# Reading a minibinder interface on a NADAR family protein

The starting design is a 66-residue minibinder whose two helices lie against a NADAR family protein from a Verrucomicrobiota bacterium.

Target sequence: MQRIFFRDDFACLHRMFCNASDHPIELDDRRWPTVEHYFQAQKFLEFDLQEIIRRAPTARRAVELGRNPCLPLRAGWHDARESVMYRALRAKFTQYPHLAERLILTGDAQLINDSPDDTQWGAGPDRCGRNRLGILLMRLRAELAASRKTALRAAA

Starting design: SPLAEFRRLARLTRRIAAANAPAQPREHERRHGPGSPEARRAIRRMEALNARKLPEFIAMVYEIYV

This is the structural model for those sequences.
Amino acid sequence: MQRIFFRDDFACLHRMFCNASDHPIELDDRRWPTVEHYFQAQKFLEFDLQEIIRRAPTARRAVELGRNPCLPLRAGWHDARESVMYRALRAKFTQYPHLAERLILTGDAQLINDSPDDTQWGAGPDRCGRNRLGILLMRLRAELAASRKTALRAAA
Amino acid sequence: SPLAEFRRLARLTRRIAAANAPAQPREHERRHGPGSPEARRAIRRMEALNARKLPEFIAMVYEIYV
């Protein structure tokens, strides 16, 4: 089985799979500069806190705002965070069809978020992390491929 | 204005953080009784954390809005 490692690095062929990629998404009646902005904002239910994060000038700054230790996470955040991420990923890859195409073209390859600082969403420093972003992307790949087959049959 | 909006958001942020600050110390008070060494340590940690980290957050809000 082929493995594809993706990183937020201009030299990486698949850097557009990263949450910080410059692909604004329309979701919840607002424009979010990146998937990362959306994900970090959903940690808080207060509209004004979400707006602070949405307006952050970079994904890195959105992460810093969302990781603050002083403001309470919404109830049930740890159980909700994967569904929040999947919803944002679906928005990104459906609103940018060329990204959906690139994702589908990875076939059956294992997708690995090569983030040394993140053992939950990425592979971590020793590549033993949970790689939840990669797993969600592989799930989304299957969903998009199935939808494309249905659309092609309907047009035929 | 940008400055008025920043002041409103800074006030909101401080209010939310203040409401959050007693949660961990209250847990220690429930387990160990009011005024316990555990509860007092938890209060001191939260006060130190807010004194250090909340101004950093509010400075970022200033940069975004002003």
């Amino acid at each position: 089985m082929q493995r594809i490692f993706f990183r937020d690095d201009f030299a990486c062929l698949h850097r557009m799979f990263c949450n910080a990629s410059d692909h604004p998404i329309e979701l919840d009646d607002r424009r979010w500069p990146t998937v990362e902005h959306y994900f970090q904002a959903q940690k808080f239910l207060e509209f004004d806190l979400q707006e602070i994060i949405r307006r952050a000038p970079t994904a890195r700054r959105a992460v810093e705002l969302g990781r603050n230790p002083c403001l309470p996470l919404r109830a049930g955040w740890h159980d909700a965070r994967e569904s929040v991420m999947y919803r944002a990923l679906r928005a990104k890859f459906t609103q940018y069809p060329h990204l959906a195409e690139r994702l589908i073209l990875t076939g059956d390859a294992q997708l690995i978020n090569d983030s040394p600082d993140d053992t939950q969403w990425g592979a971590g420093p020793d590549r033993c992390g949970r790689n939840r972003l990669g797993i969600l992307l592989m799930r989304l790949r299957a969903e998009l491929a199935a939808s494309r087959k249905t659309a092609l049959r309907a047009a035929a | 204005s940008p400055l008025a909006e920043f002041r409103r958001l800074a006030r909101l942020t401080r209010r939310i953080a203040a409401a959050n600050a007693p949660a961990q110390p209250r847990e220690h008070e429930r387990r160990h009784g009011p005024g316990s060494p555990e509860a007092r340590r938890a209060i001191r940690r939260m006060e130190a954390l807010n004194a250090r980290k909340l101004p950093e957050f509010i400075a970022m809000v200033y940069e975004i809005y002003v």

Every structure here is model-generated, and every binding effect is predicted from those structures rather than measured.

On the binder's first helix, R8 forms a salt bridge with target D48, while L9 and L12 rest against that same residue. Binder I16 lies among target E46, L49, L71 and P72, and binder N20 hydrogen-bonds to the backbone of target C70. On the second helix, F57 nestles among target I52, L65, N68 and L71. Binder residues 49, 50, 53 and 54 line the loop at target P69 and C70, and binder I64 and Y65 meet target R55. All swaps are made in the binder.

## Candidate 1

Introduced into the starting design, L9T, A17V, F57I and M60D produce a large predicted loss in binding. The model cannot place this variant reliably. Binder L9, F57 and M60 all supply nonpolar surface, which smaller or more polar replacements may fail to match, and the aspartate would sit near acidic target E64.

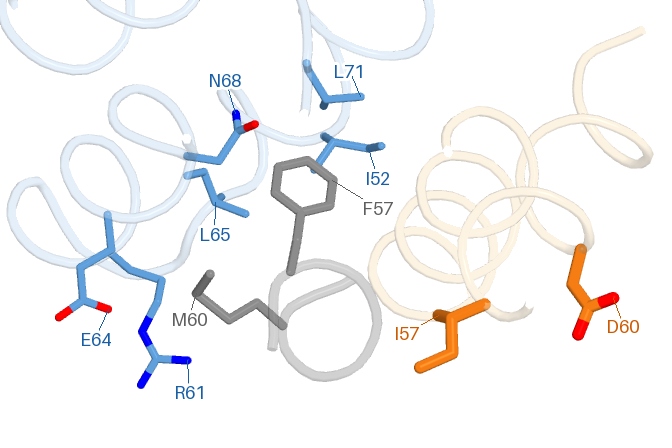
F57I and M60D overlaid on the earlier pose near target I52, E64, L65 and L71, with old side chains gray, new ones orange and target residues blue. Here and below, any dashes link polar atoms that lie close in one sampled model; the discussion ignores those that don't recur across predictions.

## Candidate 2

As a result of R8Y, L12I, A17E and V61I, much predicted affinity is lost. No trustworthy pose emerges. Tyrosine cannot reproduce the salt bridge to target D48, and glutamate puts a charge where a small methyl group meets target C70, but neither can be singled out.

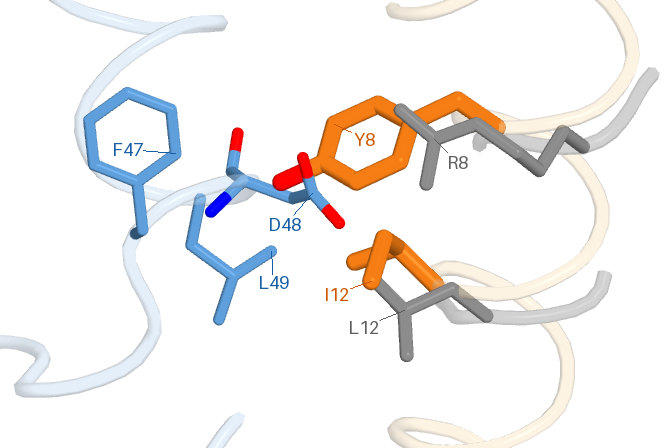
L12I and R8Y overlaid on the earlier pose beside target F47, D48 and L49.

## Candidate 3

Per the model, A19R, P22T, E47R and L49R probably boost affinity for the target. Binder position 19, previously without a lasting contact, now forms a salt bridge with target E46. Binder R49 leans on target P69 as the leucine did, while positions 22 and 47 stay out of contact. The new charge pair is a plausible contributor, though it is not tested alone. All four swaps carry forward into the best design so far.

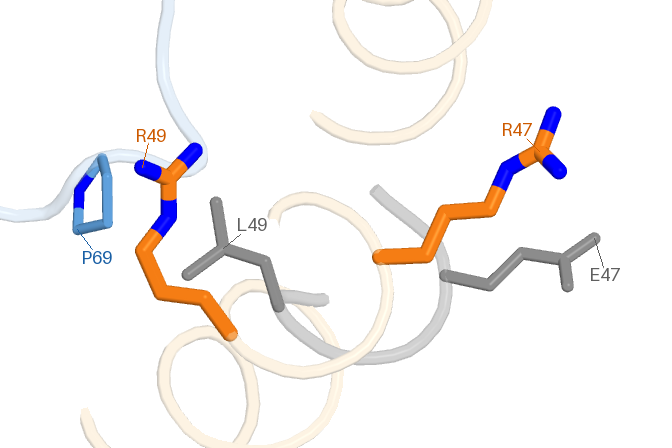
L49R and E47R, shown with target P69.

## Candidate 4

The R8I, N20L, N50Y, F57W variant is predicted to bind far less strongly than the best design so far. Its placement is uncertain. Isoleucine cannot pair with target D48, leucine's side chain cannot hydrogen-bond to target C70, and the larger rings may crowd their sites.

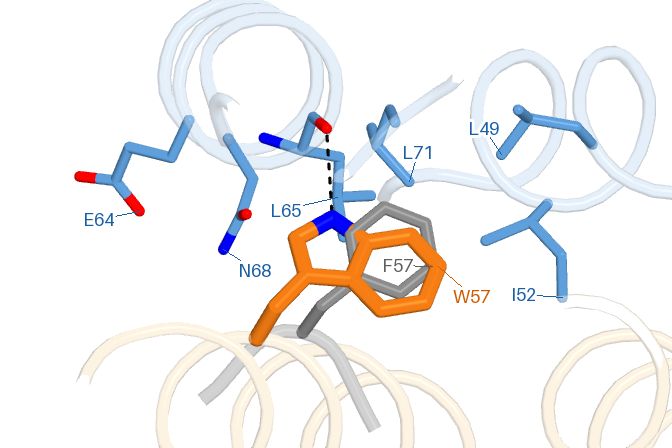
F57W among target L49, I52, L65, N68 and L71.

## Candidate 5

The R8W, A17L, L54M, I64V variant is expected to show much weaker binding than the best design so far. Tryptophan trades the salt bridge for packing against target D48 and I52, and binder L9 loses both partners, perhaps displaced by the ring. Binder L17 makes no lasting contact, M54 still meets target C70, and V64 keeps target R55 but loses A56. A new bridge from binder R15 to target D48 apparently cannot compensate.

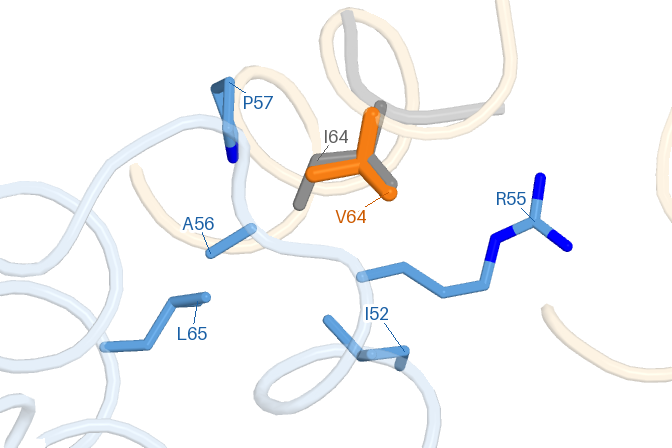
I64V near target R55, A56 and P57.

## Candidate 6

Taken together, R8Q, A17G, N50L and E63D appear to disfavor binding strongly in the model. No dependable pose is found. Glutamine lacks the charge that pairs with target D48, aspartate shortens the reach toward target R61, and glycine may loosen the helix.

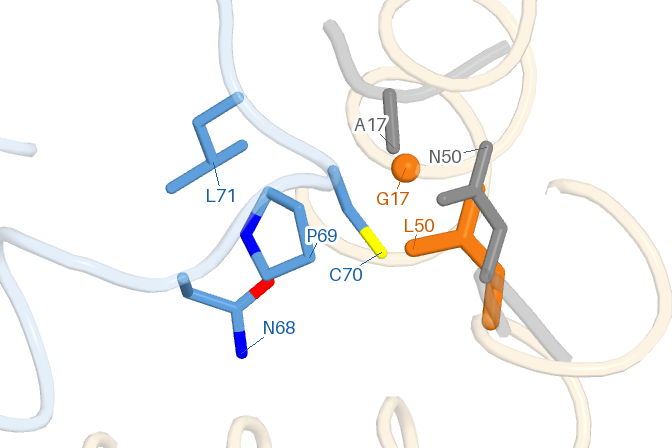
N50L and A17G overlaid on the earlier pose beside target P69, C70 and L71.

## Candidate 7

Introduced into the best design so far, A17E, N50W, E63W and I64T produce a steep predicted loss in binding. The variant's position is unresolved. Binder R8 is intact here, so other changes evidently suffice: possibilities include a charge or bulky ring beside target C70, the missing acid opposite target R61, and less nonpolar surface for target A56.

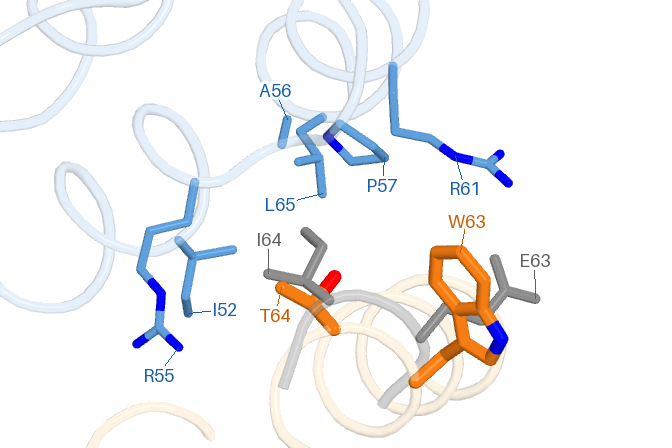
I64T and E63W near target R55, A56 and R61.

## Candidate 8

As a result of R8E, L12V, I16V and K53E, predicted affinity falls sharply. Binder E8 leaves target D48, as expected of two acids. The shorter V12 only grazes that aspartate, and V16 no longer reaches target L49. Binder E53 stays against target P69 but loses a backbone hydrogen bond to target N68. The first helix seems to loosen, despite a new salt bridge between binder E5 and target R55.

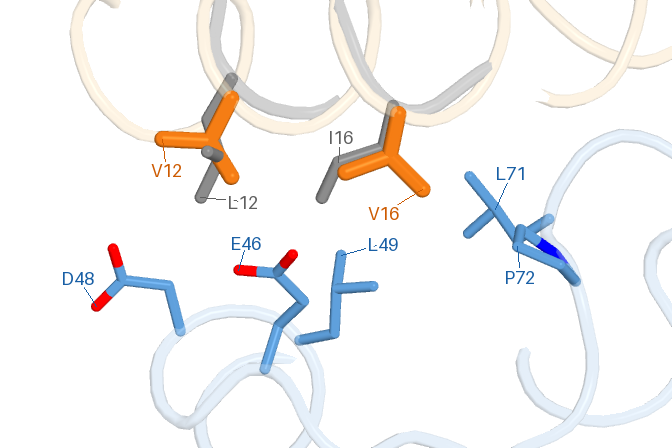
I16V and L12V beside target E46, D48, L49 and L71.

## Candidate 9

Per the model, L12F, T13R, F57V and I64E probably lower affinity greatly. With no reliable pose, any explanation is tentative. Valine would underfill the site of binder F57, while arginine brings a charge toward nonpolar target L49, I52 and L71.

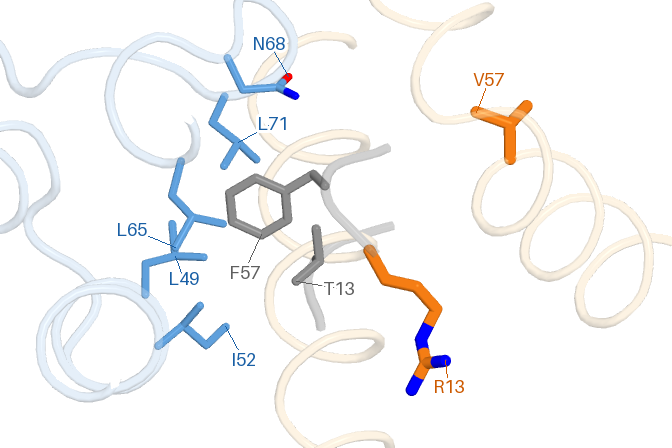
F57V and T13R overlaid on the earlier pose near target L49, I52, L65 and L71.

## Candidate 10

As modelled, the L9R, L12V, N20L, F57Y variant seems to bind much less strongly than the best design so far. No convincing arrangement emerges. Tyrosine keeps the ring but adds a hydroxyl in largely greasy surroundings, and N20L again removes the side-chain bond to target C70. Either could contribute, as could the swaps beside target D48.

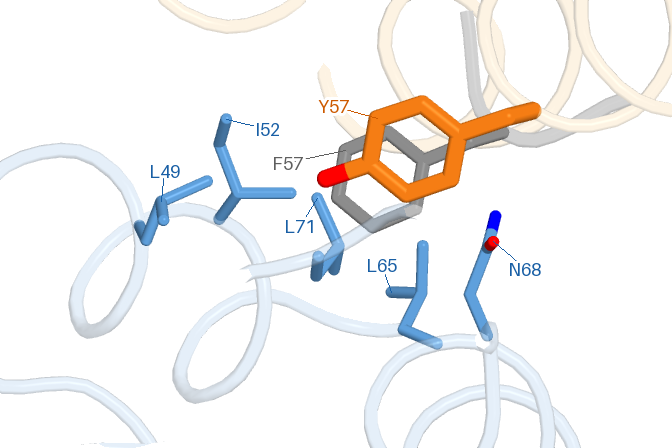
F57Y among target I52, L65, N68 and L71.

## Candidate 11

The L9E, K53G variant is predicted to show weaker binding than the best design so far. Binder E9 still touches target D48 and I52, but now sets a negative charge close to the aspartate, where repulsion is likely. Binder G53 loses contact with target P69 yet keeps the hydrogen bond to target N68, which needs no binder side chain.

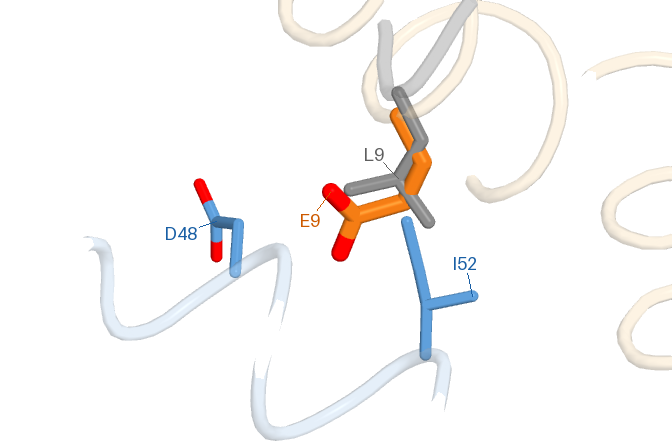
L9E beside target D48 and I52.

## Candidate 12

Taken together, L9G, K53T, F57A and E63K appear to weigh heavily against predicted binding. No pose can be trusted. Glycine and alanine strip away nonpolar surface facing target I52, and lysine puts a like charge opposite target R61.

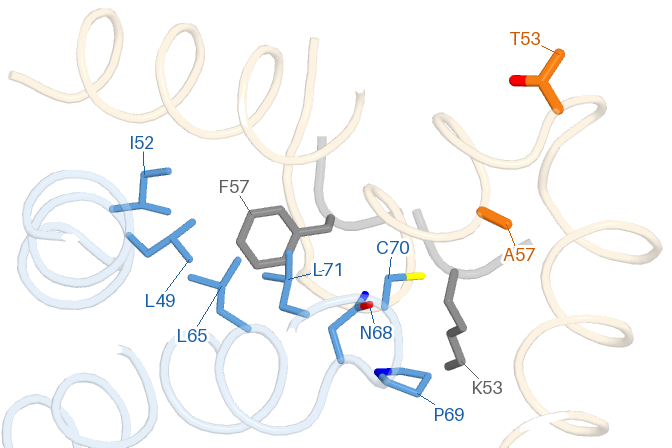
F57A and K53T overlaid on the earlier pose near target I52, L65, N68 and P69.

## Candidate 13

Introduced into the best design so far, R7E and L12R produce essentially no net change in predicted binding. Binder position 7 is out of contact either way. Binder R12 lies against target D48 as the leucine did and adds a salt bridge. An added charge pair need not pay off, perhaps because its partners must shed water. Neither swap is kept.

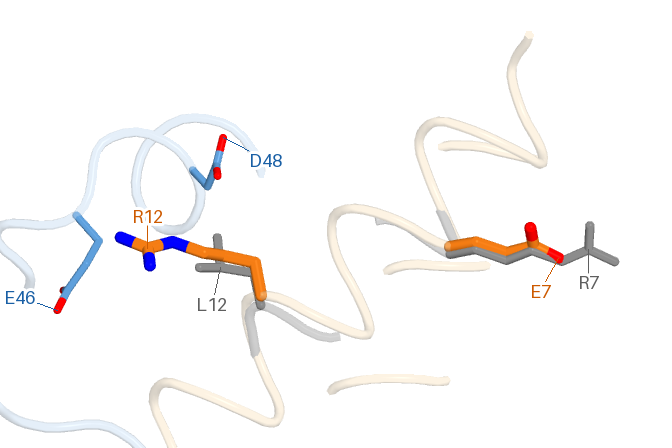
L12R and R7E, shown with target E46 and D48.

## Candidate 14

As a result of R8K, N50W, K53L and M60N, a great deal of predicted affinity is lost. Lysine keeps the positive charge yet fails to hold target D48, suggesting that arginine's reach and shape matter. Binder W50 adds contact with target P69, L53 preserves the old contacts, and N60 exchanges packing against target E64 for a hydrogen bond to target R61. More contacts do not guarantee a better fit.

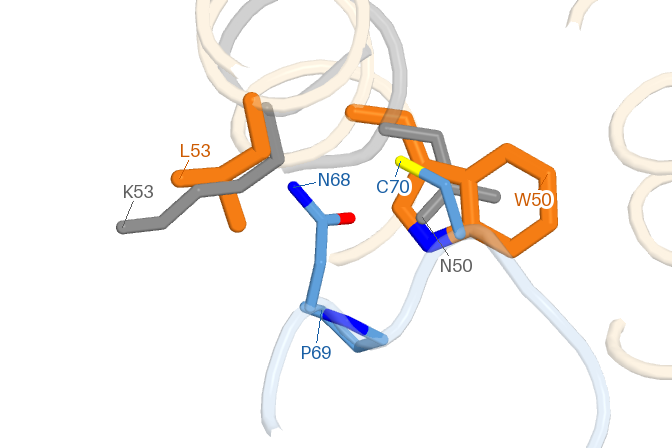
K53L and N50W beside target N68, P69 and C70.

## Candidate 15

Per the model, T13V and K53G probably leave affinity about unchanged. Valine brushes target L49, I52 and L71 just as threonine does, and glycine again retains the backbone bond to target N68. The lysine side chain thus seems dispensable, which points to L9E as the likelier cause of the loss in candidate 11. These swaps are not carried forward.

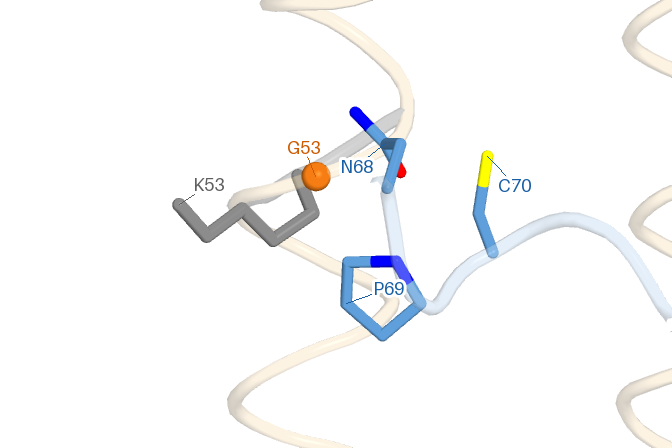
K53G beside target N68, P69 and C70.

## Candidate 16

The F57A, Y65F variant is predicted to bind less strongly than the best design so far. Alanine gives up target I52 and L71 and only skims target L65 and N68. Binder F65 loses target I52 and hardly reaches target R55. Binder I16 and I64 also lose contacts, so removing the central ring may unsettle both helices, though Y65F could share the blame.

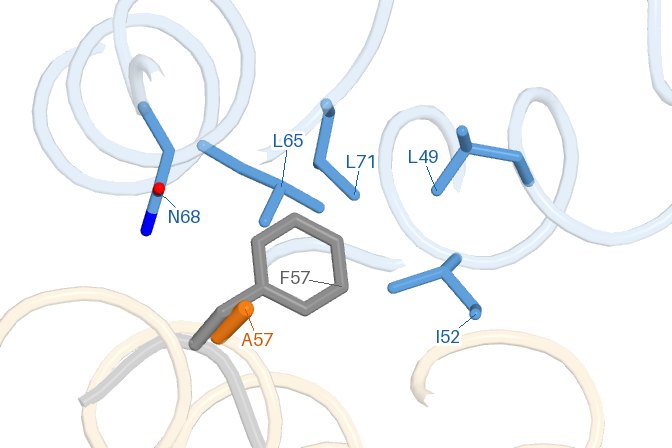
F57A among target I52, L65, N68 and L71.

## Candidate 17

The P25A, H32Y variant is expected to show stronger binding than the best design so far. Neither position holds a target contact before or after, although binder A17 now settles against target C70. The contacts explain little here. Replacing proline with helix-friendly alanine may steady the first helix, but that is an inference. Both swaps carry forward.

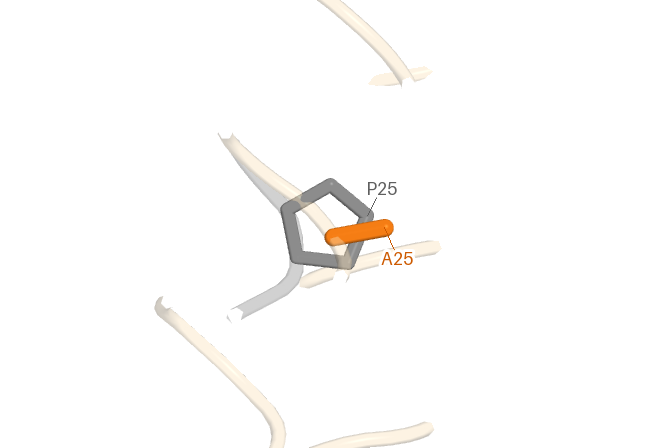
P25A, with no target residue close enough to be drawn.

## Candidate 18

Taken together, A17G, Q24M, I64L and Y65M appear to disfavor binding in the model. Glycine only brushes target C70, and binder M24 loses the glutamine's faint touch on target P69. Binder L64 shifts from target R55 and A56 to I52 and P57, while M65 keeps target R55 but loses I52. The altered fit may outweigh a new hydrogen bond from binder R49 to the backbone of target P69.

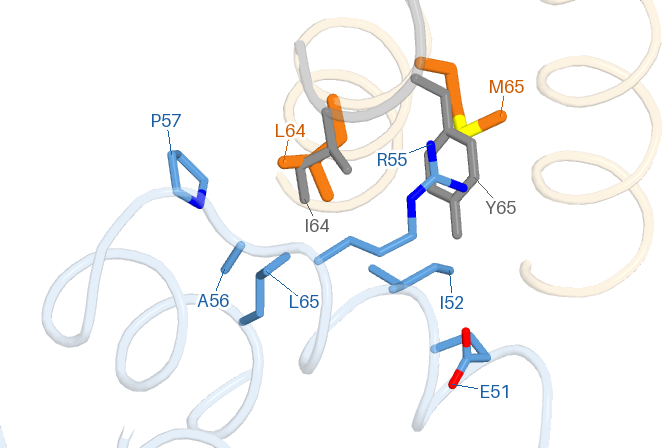
I64L and Y65M near target I52, R55, A56 and P57.

## What this target wants from a binder

The best design overall is candidate 17, which combines A19R, P22T, E47R and L49R with P25A and H32Y. Its predicted binding is far better than the starting design's, and its modelled interface is confident.

Final design: SPLAEFRRLARLTRRIAARNATAQAREHERRYGPGSPEARRAIRRMRARNARKLPEFIAMVYEIYV

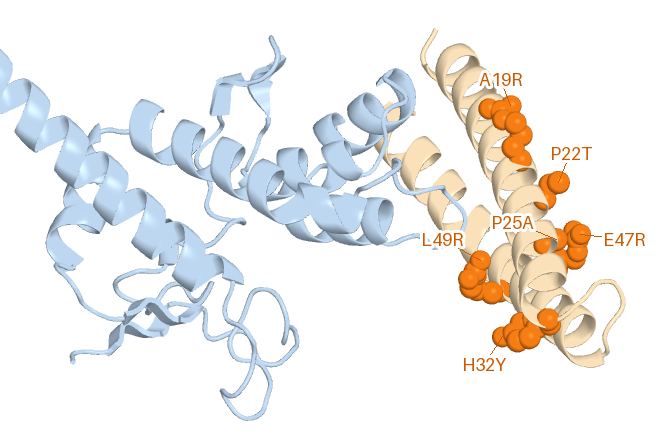
The whole final complex, with the target pale blue, the binder pale orange and side chains that differ from the start as orange spheres.

The predictions favor a nonpolar core in the binder: F57 among target L49, I52, L65, N68 and L71, flanked by L9, I16, M60, V61, I64 and Y65. Around target D48, they favor arginine at binder position 8 and either leucine or arginine at 12. Along the loop at target C70, they favor a small alanine at binder position 17 and asparagines at 20 and 50, with N20 bonding to the target backbone. Binder position 53 seems tolerant, since its hydrogen bond uses the backbone.

The predictions argue against placing acids beside target D48, shrinking core side chains, or replacing binder R8 or F57 even with close relatives. Because swaps always come in groups, these preferences are inferred from recurring patterns. Both predicted gains leave the core intact and mainly change positions that start outside the interface. The bridge from binder R19 to target E46 is not among the final design's steady contacts, so the predictions favor preserving the core and refining the helices around it over relying on any one added charge pair.